# Reading a mixed surface: nanobody substitutions against MutT

Exposed aromatic and aliphatic side chains are best covered from water, while burying a carboxylate without a polar partner is costly. This largely helical site on MutT, a NUDIX-family 8-oxo-dGTP pyrophosphatase from Micromonosporaceae, sets both kinds side by side.

Target sequence: MFAPPTVTEETRHLTASVVVIDPHAVRVLLVHHNATGRLMFPGGHVDPNEAPHEAALRELREETGLTADLYPSGPVVVLPGMRVLPVPWLVAEIPAPAKPDRGPGRPAEPAHSHLDALYLATGDSRRVPVALESEVATAQWVRLLDLDTLPVRAEVPELAWAAFDAVTVGAGVAR

Starting nanobody: QVQLQESGGGLVQAGGSLRLSCAASGNISVARRMGWYRQAPGKEREFVAAILRGDRLEYADSVKGRFTISRDNAKNTVYLQMNSLKPEDTAVYYCASLTGTYWGQGTQVTVSS

In silico complex, binder last:
Amino acid sequence: MFAPPTVTEETRHLTASVVVIDPHAVRVLLVHHNATGRLMFPGGHVDPNEAPHEAALRELREETGLTADLYPSGPVVVLPGMRVLPVPWLVAEIPAPAKPDRGPGRPAEPAHSHLDALYLATGDSRRVPVALESEVATAQWVRLLDLDTLPVRAEVPELAWAAFDAVTVGAGVAR
Amino acid sequence: QVQLQESGGGLVQAGGSLRLSCAASGNISVARRMGWYRQAPGKEREFVAAILRGDRLEYADSVKGRFTISRDNAKNTVYLQMNSLKPEDTAVYYCASLTGTYWGQGTQVTVSS
């Protein structure tokens, strides 16, 4: 008896992230995950029975010890028989290479992609972040003007500046 | 291809002034977010000045009151007026898009005592 060759299954994982901007101090909240060696937005996988915005805010609290107010996106509507949930600011598909076992709660993963629901928020950079998860080395407020000199993930500068514009330029004007 | 080209660097005595220019071509609009950075030998590149949307200005503390960033949208050019120059301002100065995608080649500024 033989089994057919194991085909690497292309799978998509639902993830959620949040870009937290302090528009007054011109700063963005970033985390340094031990596995990547790069600064990136707080975020992670969406748990079973969890909405994407709930995952983004949970990961924010777990990775940085902070909370933030989601910046409104999408239409303001009331629908009969439904609860309208916060709309992501952006949804992106991000390649994720295979990962080895990285300790408790971080098992080995085959190559896959993340369908990332990216939320936008504002926060107060005077509040000091504290990494509360063992897989996060640091959490810090980073000046947007310093991003190009730091080991950030490739998407971080473009998205951080776009987020800053959204919360500052759009504050007095409808989107 | 999009380019940023700096000019106006040179040798100047302490207390002197220089004006740097950054001409943008291609798809870069200086009406967006533009900035100046500098790198001295053996040091990391550091922020100097930026002009953001709506003409919001940001300066490094070390240059506030001495340097002025401006732009001319019709010429698609950003400027850095540097006054009261000090030897510690000696560096290669770079014009950049603030997303970090586009950098100029740099212009040397040397401030002698």
């Amino acid at each position: 008896m033989f089994a057919p060759p194991t085909v690497t299954e292309e799978t998509r994982h639902l993830t959620a992230s949040v870009v937290v901007i302090d528009p007054h101090a011109v700063r963005v909240l970033l985390v340094h995950h031990n596995a990547t060696g790069r600064l990136m937005f707080p975020g992670g996988h969406v748990d079973p029975n969890e909405a994407p915005h709930e995952a983004a805010l949970r990961e924010l609290r777990e990775e940085t010890g902070l909370t933030a107010d989601l910046y409104p996106s999408g239409p303001v509507v009331v629908l009969p028989g439904m609860r309208v949930l916060p709309v992501p600011w952006l949804v992106a598909e991000i390649p994720a290479p295979a990962k080895p076992d990285r300790g408790p709660g971080r098992p080995a993963e085959p190559a896959h992609s993340h369908l990332d629901a990216l939320y936008l928020a504002t926060g107060d950079s005077r509040r000091v972040p504290v990494a509360l998860e063992s897989e996060v080395a640091t959490a810090q407020w980073v000046r947007l003007l310093d991003l190009d000199t730091l080991p950030v993930r490739a998407e971080v500068p473009e998205l951080a500046w776009a987020a800053f514009d959204a919360v500052t330029v759009g504050a007095g004007v409808a989107r | 291809q999009v380019q940023l080209q700096e000019s106006g660097g040179g040798l100047v005595q302490a207390g002197g002034s220089l004006r740097l220019s950054c001409a943008a071509s291609g798809n870069i609009s200086v009406a967006r977010r533009m900035g100046w950075y500098r790198q001295a030998p053996g040091k990391e590149r550091e922020f100097v000045a930026a002009i953001l949307r709506g003409d919001r200005l940001e300066y490094a503390d070390s240059v506030k009151g001495r340097f002025t960033i401006s732009r001319d949208n019709a010429k698609n050019t950003v400027y850095l007026q540097m006054n009261s120059l000090k030897p510690e301002d000696t560096a290669v100065y770079y014009c950049a898009s603030l997303t970090g995608t586009y950098w100029g080649q740099g212009t040397q500024v040397t401030v002698s005592s």

Every structure and outcome here is computed from modelled interfaces, not measured. Numbering runs sequentially along each chain, without an antibody scheme. Each variant is built on the incumbent, the best design so far, and compared with it.

## 1. R56V/L98Y/G100A

The binder's Arg56 hydrogen-bonds to the target backbone at Pro23 and His24. Leu98 lies against target Leu145 and Trp161, its backbone hydrogen-bonding to the latter, and Gly100 grazes target Asp148. Does this make a better or a worse binder?

Result: A much worse one is predicted. No reliable pose emerges, and the three substitutions cannot be separated.

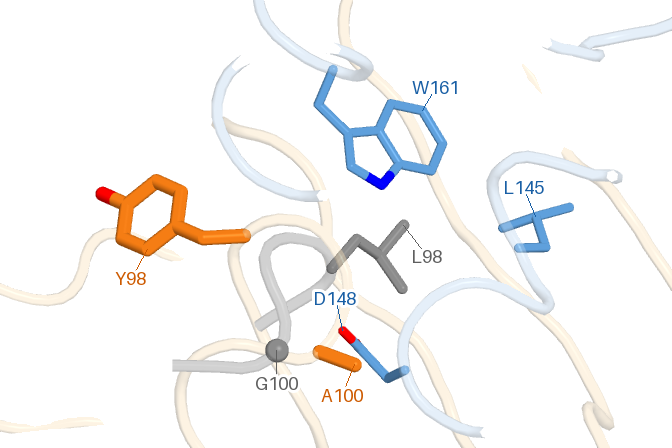
L98Y/G100A overlaid on the earlier pose near target Leu145, Asp148 and Trp161, with old side chains gray, new ones orange and target residues blue. In every panel, a dashed line is a polar contact in that particular model; the text follows the consensus of the predictions, so the two can differ.

## 2. L52Y/R53Y/R56N

In CDR2, Leu52 touches target Trp161 and Phe164, Arg53 rests against target Asp165, and Arg56 bonds to the target backbone. How does the variant compare?

Result: It probably underperforms the incumbent. Its placement is uncertain, though removing two positive charges near an acidic surface may contribute.

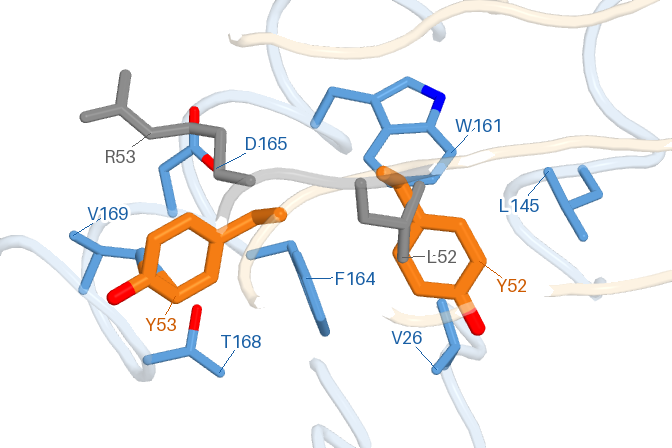
L52Y/R53Y beside target Trp161, Phe164 and Asp165.

## 3. E58D/S97R

The binder's Glu58 leans on target Leu145, and Ser97 only brushes target Asp148. Is affinity gained or lost?

Result: It is predicted to fall. With no dependable pose, contacts cannot explain why, but offering an arginine near an aspartate is evidently not enough here.

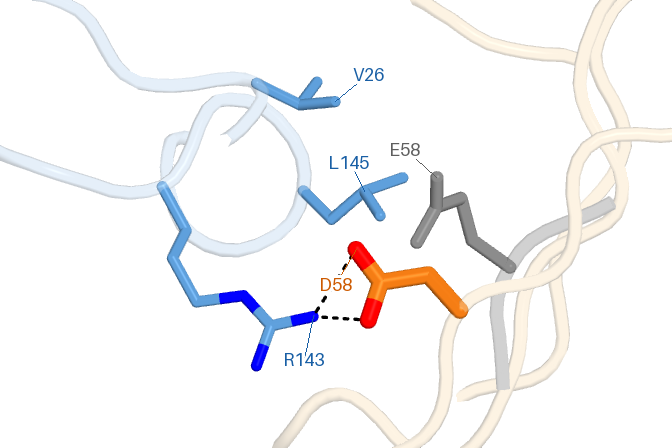
E58D near target Val26, Arg143 and Leu145.

## 4. L98Y

Leu98, in CDR3, bridges target Leu145 and Trp161. If we change it alone, do we lose affinity?

Result: Yes, predicted affinity falls sharply, and the complex is poorly defined. A rigid, hydroxyl-tipped ring may not fit where leucine does. This substitution could by itself account for variant 1.

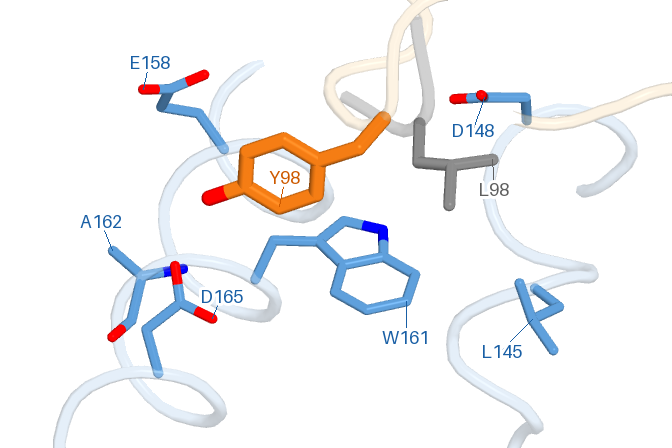
L98Y overlaid on the earlier pose near target Leu145, Asp148 and Trp161.

## 5. T99I

The binder's Thr99 sits against target Glu158. Is this a gain-of-binding variant?

Result: No, it is expected to lose binding, and no convincing pose is found. Isoleucine lacks threonine's hydroxyl and probably suits these acidic surroundings less well.

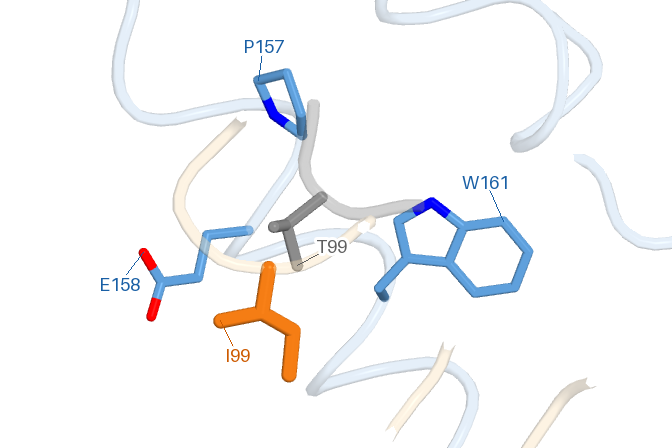
T99I beside target Pro157, Glu158 and Trp161.

## 6. L52I

The binder's Leu52 covers target Trp161 and Phe164. Does its isomer make a better or a worse binder?

Result: A worse one, by prediction, with no settled placement. Both residues are equally large and greasy, so branching closer to the backbone may be the problem.

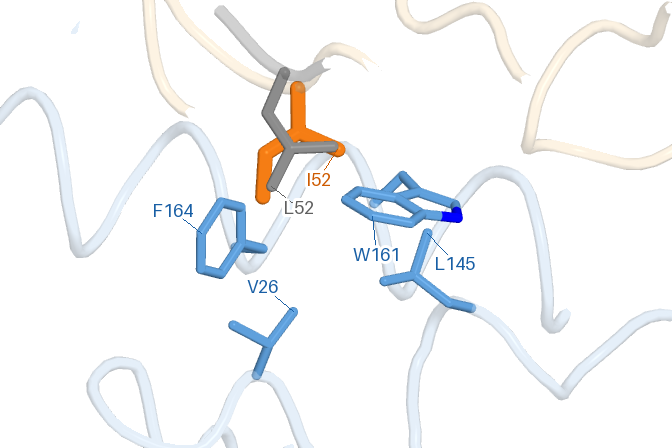
L52I among target Val26, Leu145, Trp161 and Phe164.

## 7. L52F/R53M/L98V

The binder's Leu52 and Leu98 both meet target Trp161, while Arg53 touches target Asp165. How does this trio compare?

Result: It probably falls short of the incumbent. The pose is unreliable, leaving the added ring, lost charge and shortened side chain all under suspicion.

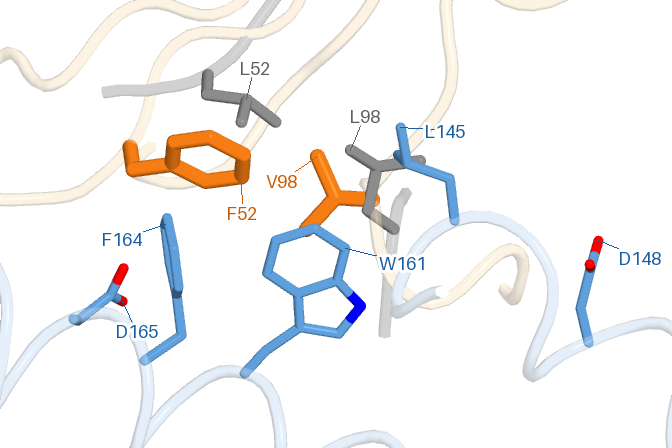
L52F/L98V near target Leu145, Trp161 and Phe164.

## 8. R53G/R56F/S97G

The binder's Arg53 contacts target Asp165, Arg56 bonds to the backbone of target Pro23 and His24, and Ser97 skims target Asp148. Is affinity gained or lost?

Result: The prediction is a loss, without a trustworthy pose. Phenylalanine cannot supply arginine's hydrogen bonds, and two new glycines may loosen the loops.

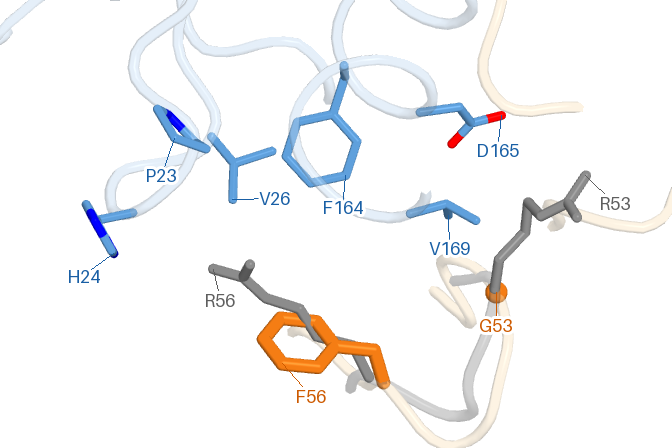
R53G/R56F overlaid on the earlier pose near target Pro23, His24 and Asp165.

## 9. R33N

Arg33, in CDR1, lies against target Trp161 and forms a salt bridge with target Asp165. If we make it asparagine, do we lose affinity?

Result: No, predicted affinity rises greatly, and this becomes the incumbent. Asn33 keeps Trp161, adds target Phe164 and hydrogen-bonds to Asp165. A compact amide probably fits beside the rings better while still partnering the carboxylate. The gain comes even though binder Leu98 loses its Leu145 contact and its backbone hydrogen bond.

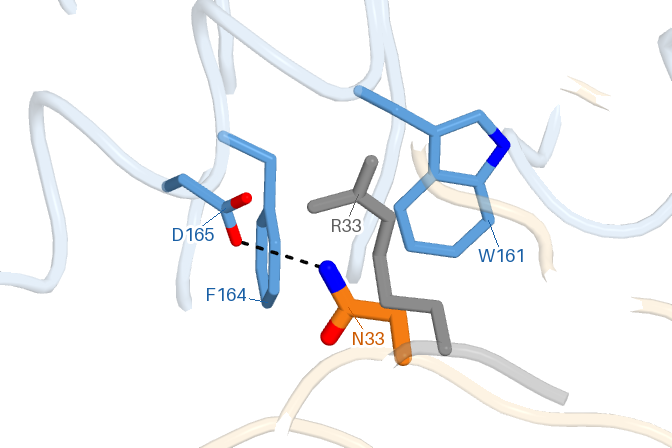
R33N beside target Trp161, Phe164 and Asp165.

## 10. N33S/R53Y/L98V

The binder's Asn33 now meets target Trp161, Phe164 and Asp165. Arg53 salt-bridges to Asp165 and touches target Val169, while Leu98 contacts Trp161. Is this a gain-of-binding variant?

Result: No, modelled binding drops steeply, and the pose becomes doubtful. Shrinking two side chains around Trp161 may leave it poorly covered, though neither change is isolated.

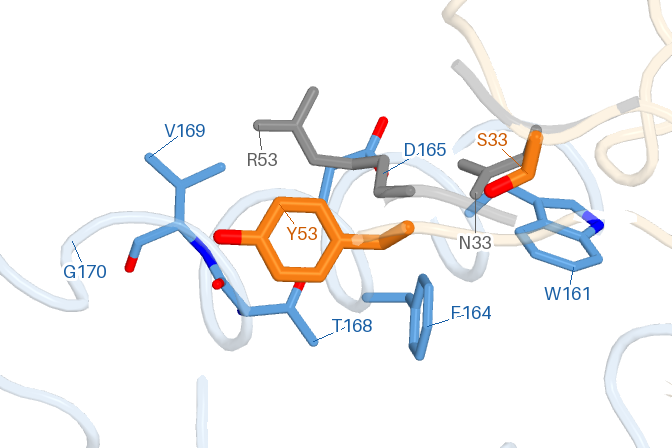
N33S/R53Y overlaid on the earlier pose near target Trp161, Phe164, Asp165 and Val169.

## 11. L52F/L98M

The binder's Leu52 now touches target Val26 and Trp161, and Leu98 shares Trp161. Is the binder better or worse with both replaced?

Result: It is predicted to be much worse. Yet Phe52 adds target Leu145 and Phe164, and Met98 also reaches Leu145. Binder Arg53 no longer nestles against target Asp165, hinting at a shifted fit, but the contacts do not explain so large a loss.

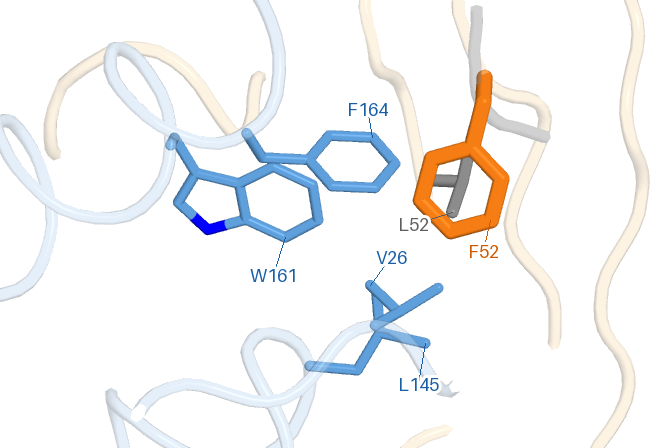
L52F among target Val26, Leu145, Trp161 and Phe164.

## 12. G100S/T101R

In CDR3, Gly100 grazes target Glu158 and Thr101 touches target Pro157. How does the variant compare?

Result: It probably outperforms the incumbent and replaces it. Arg101 keeps Pro157, adds Glu158 and forms a salt bridge with target Asp148, while Ser100 makes no lasting contact. A long cation between two acids is the likelier cause, although serine could influence the loop's shape.

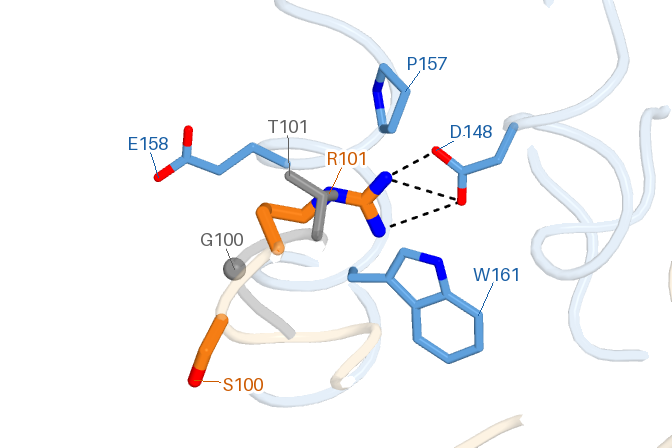
G100S/T101R near target Asp148, Pro157 and Glu158.

## 13. R53S/L98I/R101M

The binder's Arg53 and Arg101 salt-bridge to target Asp165 and Asp148 respectively, and Leu98 touches target Trp161. Is affinity gained or lost?

Result: A large loss is predicted. Ser53 hydrogen-bonds to Asp165 and Ile98 keeps Trp161, but Met101 holds only target Pro157. Binder Asn33 loses target Phe164, and Arg56 trades target Val26 for closer contact with His24. Removing both salt bridges plausibly contributes.

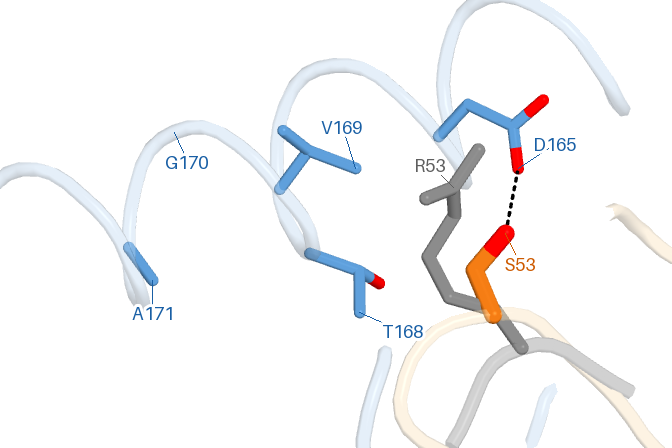
R53S near target Asp165, Thr168 and Val169.

## 14. R32E/L98W

The binder's Arg32 salt-bridges to target Asp165, and Leu98 rests against target Trp161. If we replace both, do we lose affinity?

Result: Yes, computed affinity falls a long way. Glu32 finds no stable partner, Trp98 spans target Leu145 and Trp161, and binder Asn33 loses target Phe164. Charge repulsion from Asp165 and crowding by the indole are both possible.

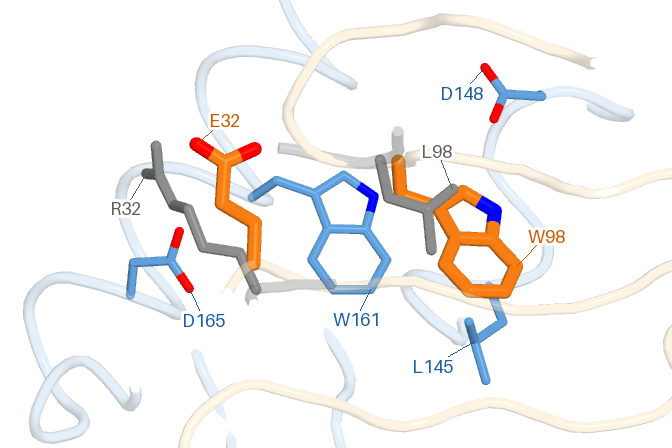
R32E/L98W near target Leu145, Trp161 and Asp165.

## 15. R32P/R53Y/T99S

The binder's Arg32 and Arg53 both salt-bridge to target Asp165, and Thr99 now hydrogen-bonds to it. Is this a gain-of-binding variant?

Result: Yes, it is predicted to gain binding and becomes the incumbent. Pro32 meets target Val169, Tyr53 covers target Thr168 and Val169, and Ser99 keeps the hydrogen bond. With neutral partners already serving Asp165, covering the helix's uncharged end may be worth more than two salt bridges. R53Y also appears in variants 2 and 10, so credit belongs to the combination.

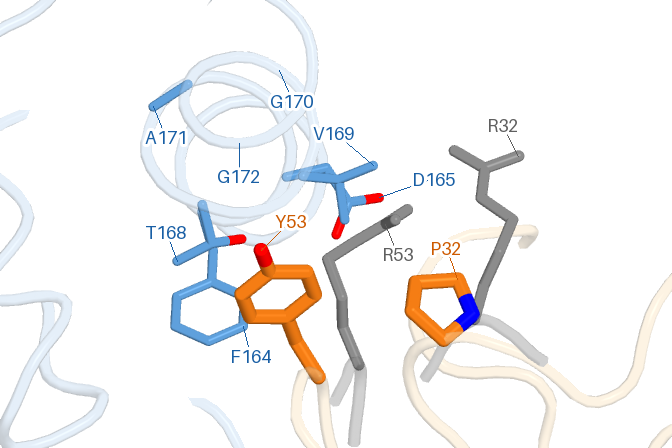
R32P/R53Y near target Asp165, Thr168 and Val169.

## What this target wants

The best design carries R32P/R33N/R53Y/T99S/G100S/T101R. It has a confidently modelled interface and is predicted to bind far better than the start.

Final nanobody: QVQLQESGGGLVQAGGSLRLSCAASGNISVAPNMGWYRQAPGKEREFVAAILYGDRLEYADSVKGRFTISRDNAKNTVYLQMNSLKPEDTAVYYCASLSSRYWGQGTQVTVSS

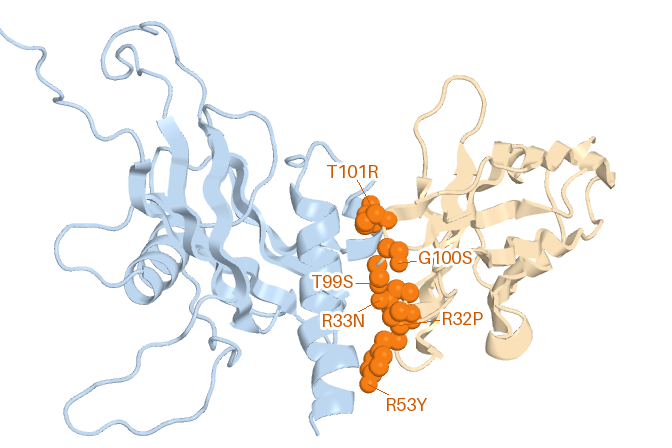
The final complex, with the target pale blue, the binder pale orange and side chains that differ from the start as orange spheres.

The predictions favor moderately sized side chains around target Trp161: binder Asn33, Leu52 and Leu98. Target Asp165 is well served by neutral hydrogen bonders, Asn33 and Ser99, with Pro32 and Tyr53 covering target Val169 beyond it. Positive charge appears useful at binder position 101, beside target Asp148 and Glu158.

Binder Tyr37, Phe47, Ala50 and Glu58 surround target Leu145, Trp103 touches target Asp148, and Arg56 bonds to the backbone of target His24. None is tested alone, so keeping them is simply the cautious choice.

The predictions argue against tyrosine at binder position 98 and isoleucine at 52 or 99. Every variant replacing either Leu52 or Leu98 fares worse, even when it adds contacts. With less certainty, they also discourage an acid at 32 and removing the charge at 101.